Swapping residues on a nanobody against an Actinotalea immunity protein

The target was a contact-dependent growth inhibition system immunity protein from an unclassified Actinotalea, and the sequence used may be one domain of it. The site lay near its C-terminus, on a stretch of helices and loops with both hydrophobic and acidic side chains.

Target sequence: MTHEVNDLSLEELEGDRWGEPPPGSTFLITRVTQLRRVPVGSLDTEGLRIMIGQGVGLPVLIPRALAVLRRDPLAHGDFYPGDLLAAVVRKYDDWKSTVDDPEGELRRIVHAIDGEDADVMPDLLAELAPFIADPD

Starting nanobody: EVQLVESGGGLVQPGGSLRLSCTTSTSALRLFLMGWYRQAPGKQRELVASISSRGRTNYADSMKGRFTISRDNARNTVFLEMNNLTTEDTAVYYCNANTGSSSPRAVSYWGQGTQVTVSS

Predicted starting complex, target first:
Amino acid sequence: MTHEVNDLSLEELEGDRWGEPPPGSTFLITRVTQLRRVPVGSLDTEGLRIMIGQGVGLPVLIPRALAVLRRDPLAHGDFYPGDLLAAVVRKYDDWKSTVDDPEGELRRIVHAIDGEDADVMPDLLAELAPFIADPD
Amino acid sequence: EVQLVESGGGLVQPGGSLRLSCTTSTSALRLFLMGWYRQAPGKQRELVASISSRGRTNYADSMKGRFTISRDNARNTVFLEMNNLTTEDTAVYYCNANTGSSSPRAVSYWGQGTQVTVSS
């Protein structure tokens, strides 16, 4: 990953300028539009959570999110421990073709969760279930 | 495939004791609510005991004081210690792991069961 890519926004990388949000846009739409202008190397965990949760920039952002989750499976933005992982898992079908061994990546992250330090939200745990079993 | 394998059942005399074990196929089940259920002939399956990921236990009223649930996450195993057994305890005992969620995506895994028979 080069310095030049990290200095570019999704707008620049995708060559697609959305312009200003329409009048009456929700906070989320406005925030996504703003975040598309932020250099991808500057996106924090909350920025990744928002953008991935909306299905925006997945080929660029998923590798970055997986790197965060490998270091801390319960990394979070503003909502709850593991909210980044939740966003990544919910979009699995949309991004799995863009990553080598997507199931293996998620299984390794799930198996690294330390339940003794924090409760995993029951709804998150339900979403992780497909990645609980080891592959045969 | 997620697998739960029970062992430790058998035939025991009234007043006797048994220790049931449930080994899980993946350490990730340490995050789940684990439980023991039983089903006697002609009866509905009923909760015996449950234990949360952090070790909080819950027991059916009729089991309090006689049965103890515990878990050993390092060995991927949940135990049920059963003491002062009576013929009323004769049943198939099942291990269960569940997400504890009411979400439509909530999942539950069941073992095959182990027979406990209490008779003279």

Residues are numbered sequentially along each chain, not by an antibody scheme. Every structure and change in binding described here was computed, and nothing was measured at the bench. Each trial was built on, and compared with, the best design so far, called the template.

Trial 1 made two swaps in the nanobody's CDR1, Leu29→Asp and Phe32→Arg. Leu29 had only grazed target Ile132, while Phe32 had rested against target Leu125 and Ile132. Predicted binding was weaker, and the starting design remained the template. The variant could not be placed reliably, so its contacts were unknown. An arginine is a poor match for an aliphatic patch, but a charge at position 29 could also have disturbed the loop.

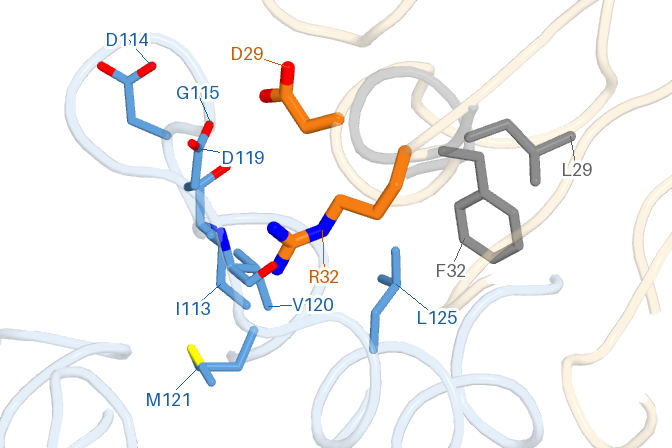
Leu29→Asp and Phe32→Arg laid onto the template's pose near target Ile113, Asp119 and Leu125, with old side chains gray, new ones orange and target residues blue. The close-ups each come from a single predicted structure, whose polar contacts are dashed; the discussion ignores those that don't recur across predictions.

Trial 2 paired Phe32→Asn with Ser53→Gly in CDR2. The phenylalanine had covered target Leu125 and Ile132, and the serine had just reached target Asp119. The pair lowered predicted affinity and was dropped. No dependable pose emerged. Asparagine, like arginine, would offer the patch little hydrophobic surface, though the glycine may have contributed by loosening CDR2.

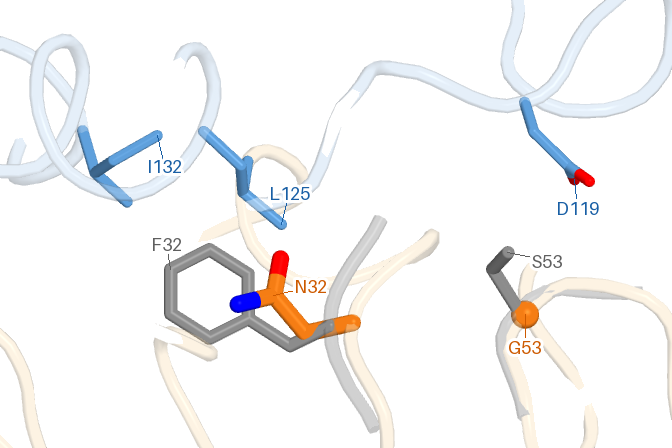
Phe32→Asn and Ser53→Gly laid onto the template's pose, with target Asp119, Leu125 and Ile132.

Trial 3 tested Ser27→Asp in CDR1, where the serine had brushed target His111. Predicted binding was stronger, and this became the template. Asp27 hydrogen-bonded to His111, although it also sat near the like charge of target Asp134. Elsewhere, the nanobody's Val2 and Tyr109 settled against target Ile132, and its Val107 against target Ala126. The new bond and the extra packing presumably outweighed the repulsion.

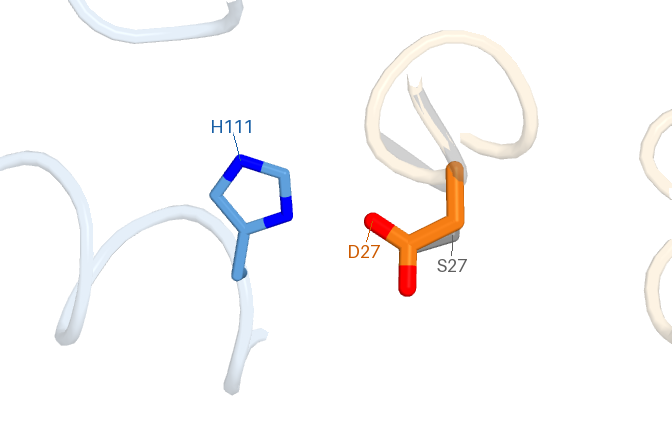
Ser27→Asp beside target His111.

Trial 4 made the CDR1 swap Leu33→Ile, at a position with no lasting contact with the target. Predicted affinity was essentially unchanged, so the template was retained. Ile33 did not engage the target either. The salt bridge from the nanobody's Arg105 to target Glu127 disappeared, as did the contact of its Val107 with target Ala126, which suggested that neither was critical.

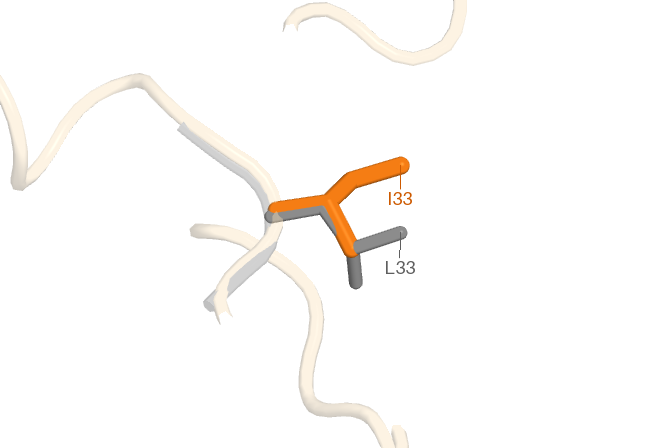
Leu33→Ile, with no target residue close enough to be drawn.

Trial 5 combined Arg30→Lys in CDR1 with Tyr109→Phe in CDR3. Arg30 had hydrogen-bonded to the backbone of target His111 and Ile113, and Tyr109 had lain against target Ile132. Predicted binding was far weaker, and both swaps were discarded. The variant's position on the target was uncertain. Lysine keeps the charge but lacks arginine's broad fan of hydrogen-bond donors, while phenylalanine keeps the ring but loses the hydroxyl. Either difference could have been responsible.

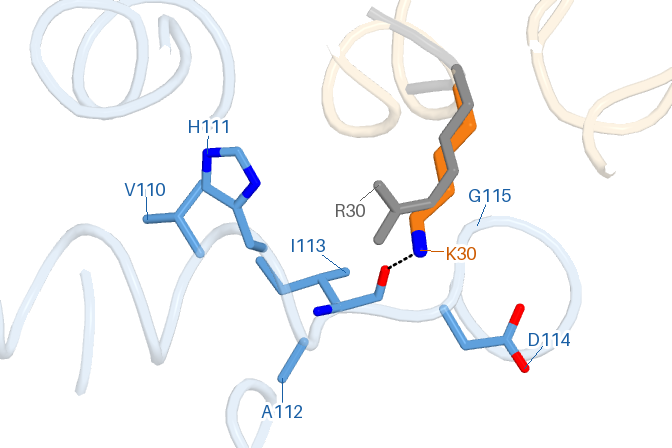
Arg30→Lys beside the target stretch from Val110 to Gly115.

Trial 6 brought in Thr26→Ala in CDR1 and Arg56→Tyr in CDR2. Thr26 had leaned on target Ile132 and hydrogen-bonded to its backbone, whereas Arg56 had scarcely met target Asp119. Predicted affinity came out lower, leaving the template in place. Ala26 held no persistent contact, and Tyr56 remained marginal. The nanobody's Val2 shifted from target Ile132 to Ala133, and its Ala28 also left Ile132. New hydrogen bonds, from the backbone of its Glu1 to that of target Asp134 and from its Arg30 to the backbone of target Val110, did not compensate, nor did relief of the Asp27 repulsion. Losing hold of Ile132 seemed the likeliest cause, though neither swap was tested alone.

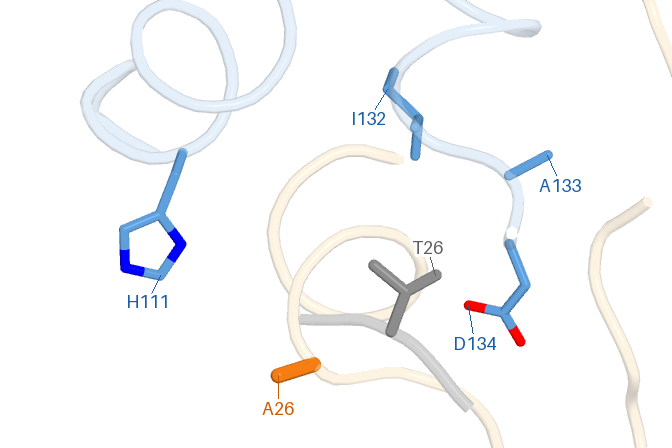
Thr26→Ala with target His111, Ile132, Ala133 and Asp134.

Trial 7 joined Ser53→Glu in CDR2 to Ser103→Asn in CDR3. Ser53 had been at the fringe of target Asp119, and Ser103 had hydrogen-bonded to target Asp123. The result was much weaker predicted binding, and neither swap was kept. There was no trustworthy pose to inspect. Glutamate would bring bulk and negative charge toward an acidic loop, and asparagine might not reproduce the serine's bond.

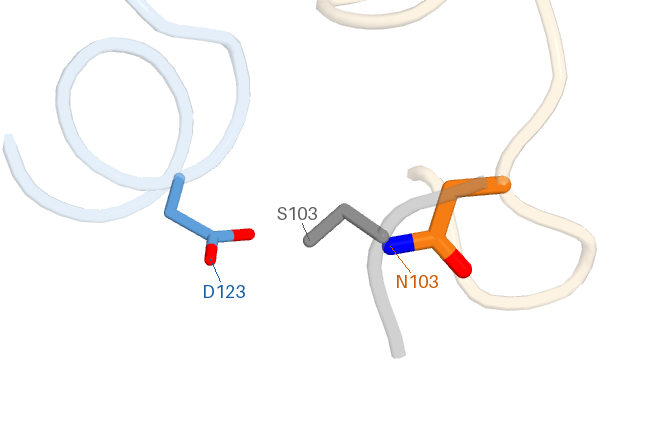
Ser103→Asn laid onto the template's pose beside target Asp123.

Trial 8 tested Tyr109→Arg, replacing the CDR3 ring that had rested on target Ile132. Predicted affinity was far lower, and the tyrosine stayed. The complex was modelled with little confidence, but this single swap showed that the position mattered. A flexible, charged side chain probably could not cover the isoleucine as a flat ring did, even on an acidic target.

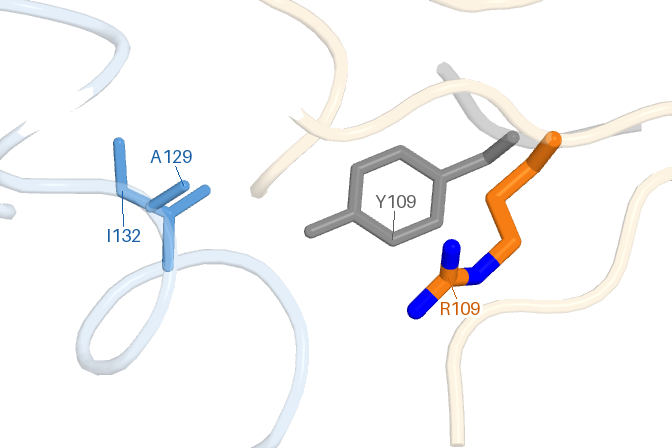
Tyr109→Arg with target Ala129 and Ile132.

Trial 9 made Arg30→Thr in CDR1 and Val107→Phe in CDR3. Arg30 had bonded to the backbone of target His111 and Ile113, and Val107 had sat against target Ala126 and Ala129. Predicted binding was much weaker, so the pair was set aside. No clear binding mode was found. Threonine was probably too short to make arginine's bonds, and phenylalanine may have been too large for a close fit against the alanine face of the helix.

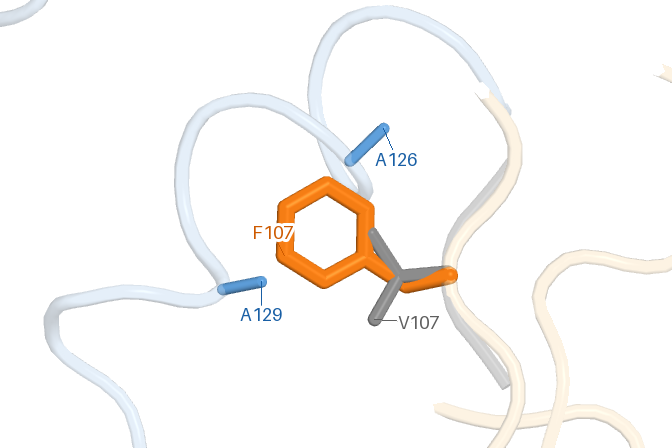
Val107→Phe laid onto the template's pose against target Ala126 and Ala129.

Trial 10 changed CDR3 with Thr99→Ile and Tyr109→Pro. Thr99 had contacted target Leu125 and Ala126, and Tyr109 target Ile132. The template held, since the variant's predicted affinity was far lower. Its pose was unresolved. Proline removes the aromatic ring and constrains the backbone, which could have accounted for the loss, so little was learned about isoleucine at 99.

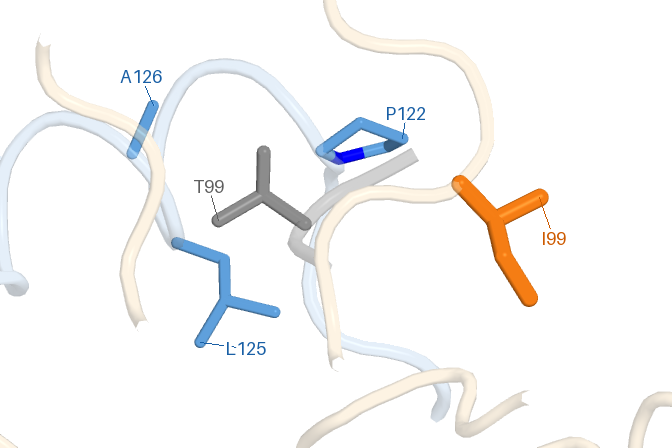
Thr99→Ile laid onto the template's pose near target Pro122, Leu125 and Ala126.

Trial 11 combined Asp27→Ser, restoring the original CDR1 residue, with Ala106→Asn in CDR3. Asp27 had bonded to target His111 while lying near target Asp134, and Ala106 had had no regular contact. Predicted affinity was higher, and the variant became the template. Ser27 only skimmed His111 and Asp134, so both the bond and the repulsion were gone, and Asn106 made no stable contact. This design differed from the start only by Asn106, which therefore accounted for the gain over the start. The contacts did not explain it, though an effect on the shape of CDR3 was possible.

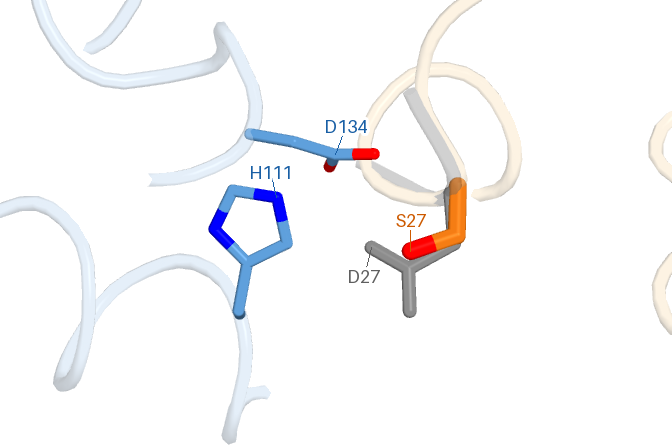
Asp27→Ser with target His111 and Asp134.

Trial 12 tried Leu33→Ile again, now with Arg56→Ile in CDR2. Neither old residue had touched this template's target consistently. The pair gave stronger predicted binding and was carried forward. Both isoleucines also lacked steady contacts, but CDR3 engaged differently: Ser101 gained a hydrogen bond to the backbone of target Pro122, and Arg105 moved its salt bridge from target Glu127 to Asp123. The benefit thus appeared indirect. The earlier neutral result for Leu33→Ile hinted at position 56, but came from a different template and did not settle the credit.

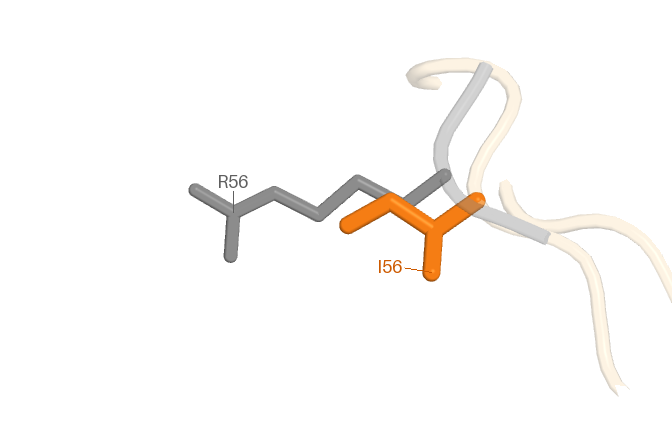
Arg56→Ile, with no target residue near enough to be shown.

Trial 13 paired Arg30→Gln in CDR1 with Tyr109→Val in CDR3. The arginine had again been bonded to the backbone of target His111 and Ile113, and the tyrosine had covered target Ile132. Predicted binding became far weaker, and both were rejected. The variant had no credible placement. Glutamine offers less reach and no charge, and valine less surface than a ring. Arg30 was never swapped alone, so its importance remained an inference.

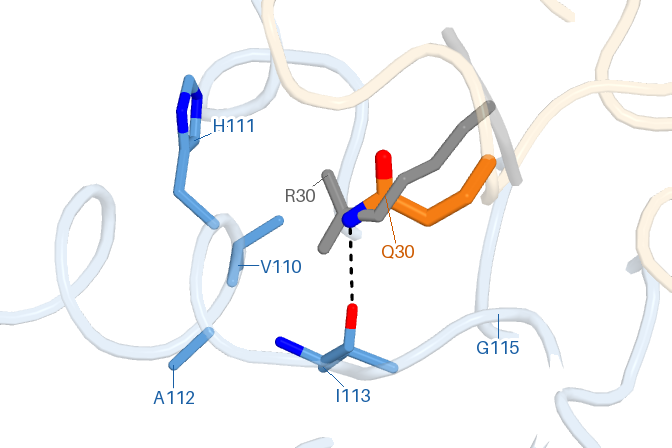
Arg30→Gln near target Val110, His111, Ala112, Ile113 and Gly115.

Trial 14 made Ala28→Thr in CDR1 and Arg105→Ile in CDR3. Ala28 had fitted against target Ile132, and Arg105 had formed the salt bridge with target Asp123. A much lower predicted affinity ruled the pair out. The modelled arrangement was too doubtful to read. Isoleucine could not form the salt bridge, and a branched threonine may have crowded Ile132, but the two effects could not be separated.

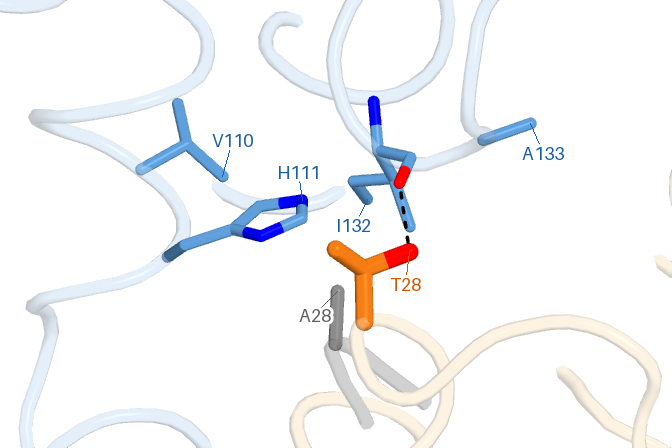
Ala28→Thr with target Val110, His111, Ile132 and Ala133.

Trial 15 tested Ser101→Arg in CDR3. The serine had nestled against target Pro122 and hydrogen-bonded to its backbone. Predicted binding was far weaker, and the serine was kept. Arg101 still touched Pro122 and formed a salt bridge with target Asp123, but the backbone bond was lost. A small hydroxyl side chain apparently suited this spot better than a long cation, which may also have competed with the nanobody's Arg105 for Asp123.

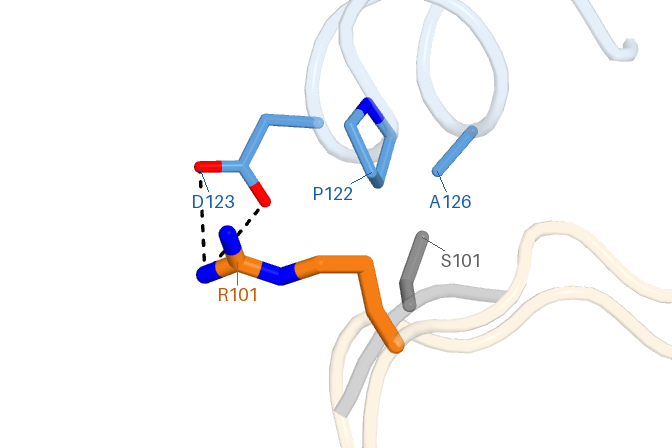
Ser101→Arg with target Pro122, Asp123 and Ala126.

Trial 16 made the CDR2 swap Ser53→Thr, where the serine had only glanced off target Gly115. Predicted affinity was much lower, and the template stood. No reliable pose was obtained, and so faint a contact did not explain the loss. The added methyl group may have crowded the site or altered CDR2. Together with the glycine and glutamate variants, each confounded by another swap, this suggested a preference for serine itself.

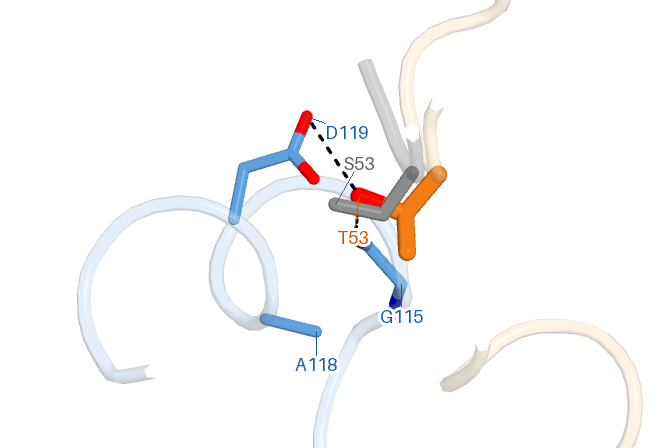
Ser53→Thr near target Gly115, Ala118 and Asp119.

The best design overall was that of trial 12, carrying Leu33→Ile, Arg56→Ile and Ala106→Asn. Its predicted binding was far stronger than the starting design's, although the modelled interface was only moderately confident.

Final nanobody: EVQLVESGGGLVQPGGSLRLSCTTSTSALRLFIMGWYRQAPGKQRELVASISSRGITNYADSMKGRFTISRDNARNTVFLEMNNLTTEDTAVYYCNANTGSSSPRNVSYWGQGTQVTVSS

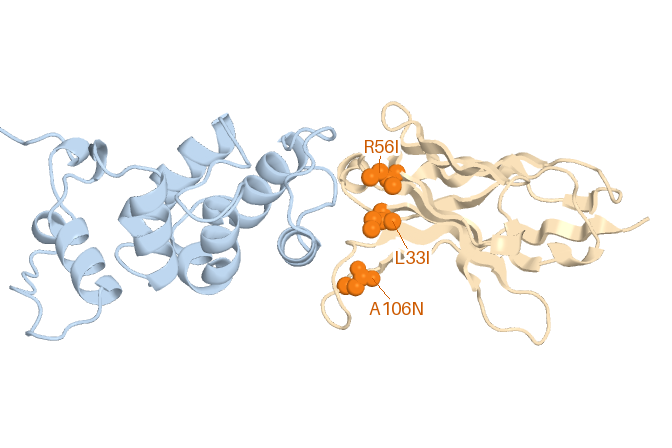
The final complex, with the target pale blue, the nanobody pale orange and the side chains that differ from the start as orange spheres.

The predictions favored a binder that covered the target's hydrophobic patch. Target Ile132 was surrounded by the nanobody's Val2, Ala28, Phe32 and Tyr109, while target Ile113, Leu125, Ala126 and Ala129 were met by its Leu31, Phe32, Thr99 and Val107. That argued for aromatic rings at 32 and 109 and compact side chains at 28, 99 and 107, although of these positions only 109 was tested alone. Around the patch, the models favored hydrogen bonds to the target's backbone, from Thr26 to Ile132, from Arg30 to His111 and Ile113, and from Ser101 to Pro122, with Arg105 pairing with target Asp123.

The changes to avoid, by these predictions, were charged or small replacements for the rings, loss of the backbone bonds, and extra bulk at the nanobody's Ser53 or Ser101, even where it bought a salt bridge. The lasting gains in predicted affinity came from positions with no steady target contact, so the favored course was to preserve the contacting side chains and vary the loop residues around them.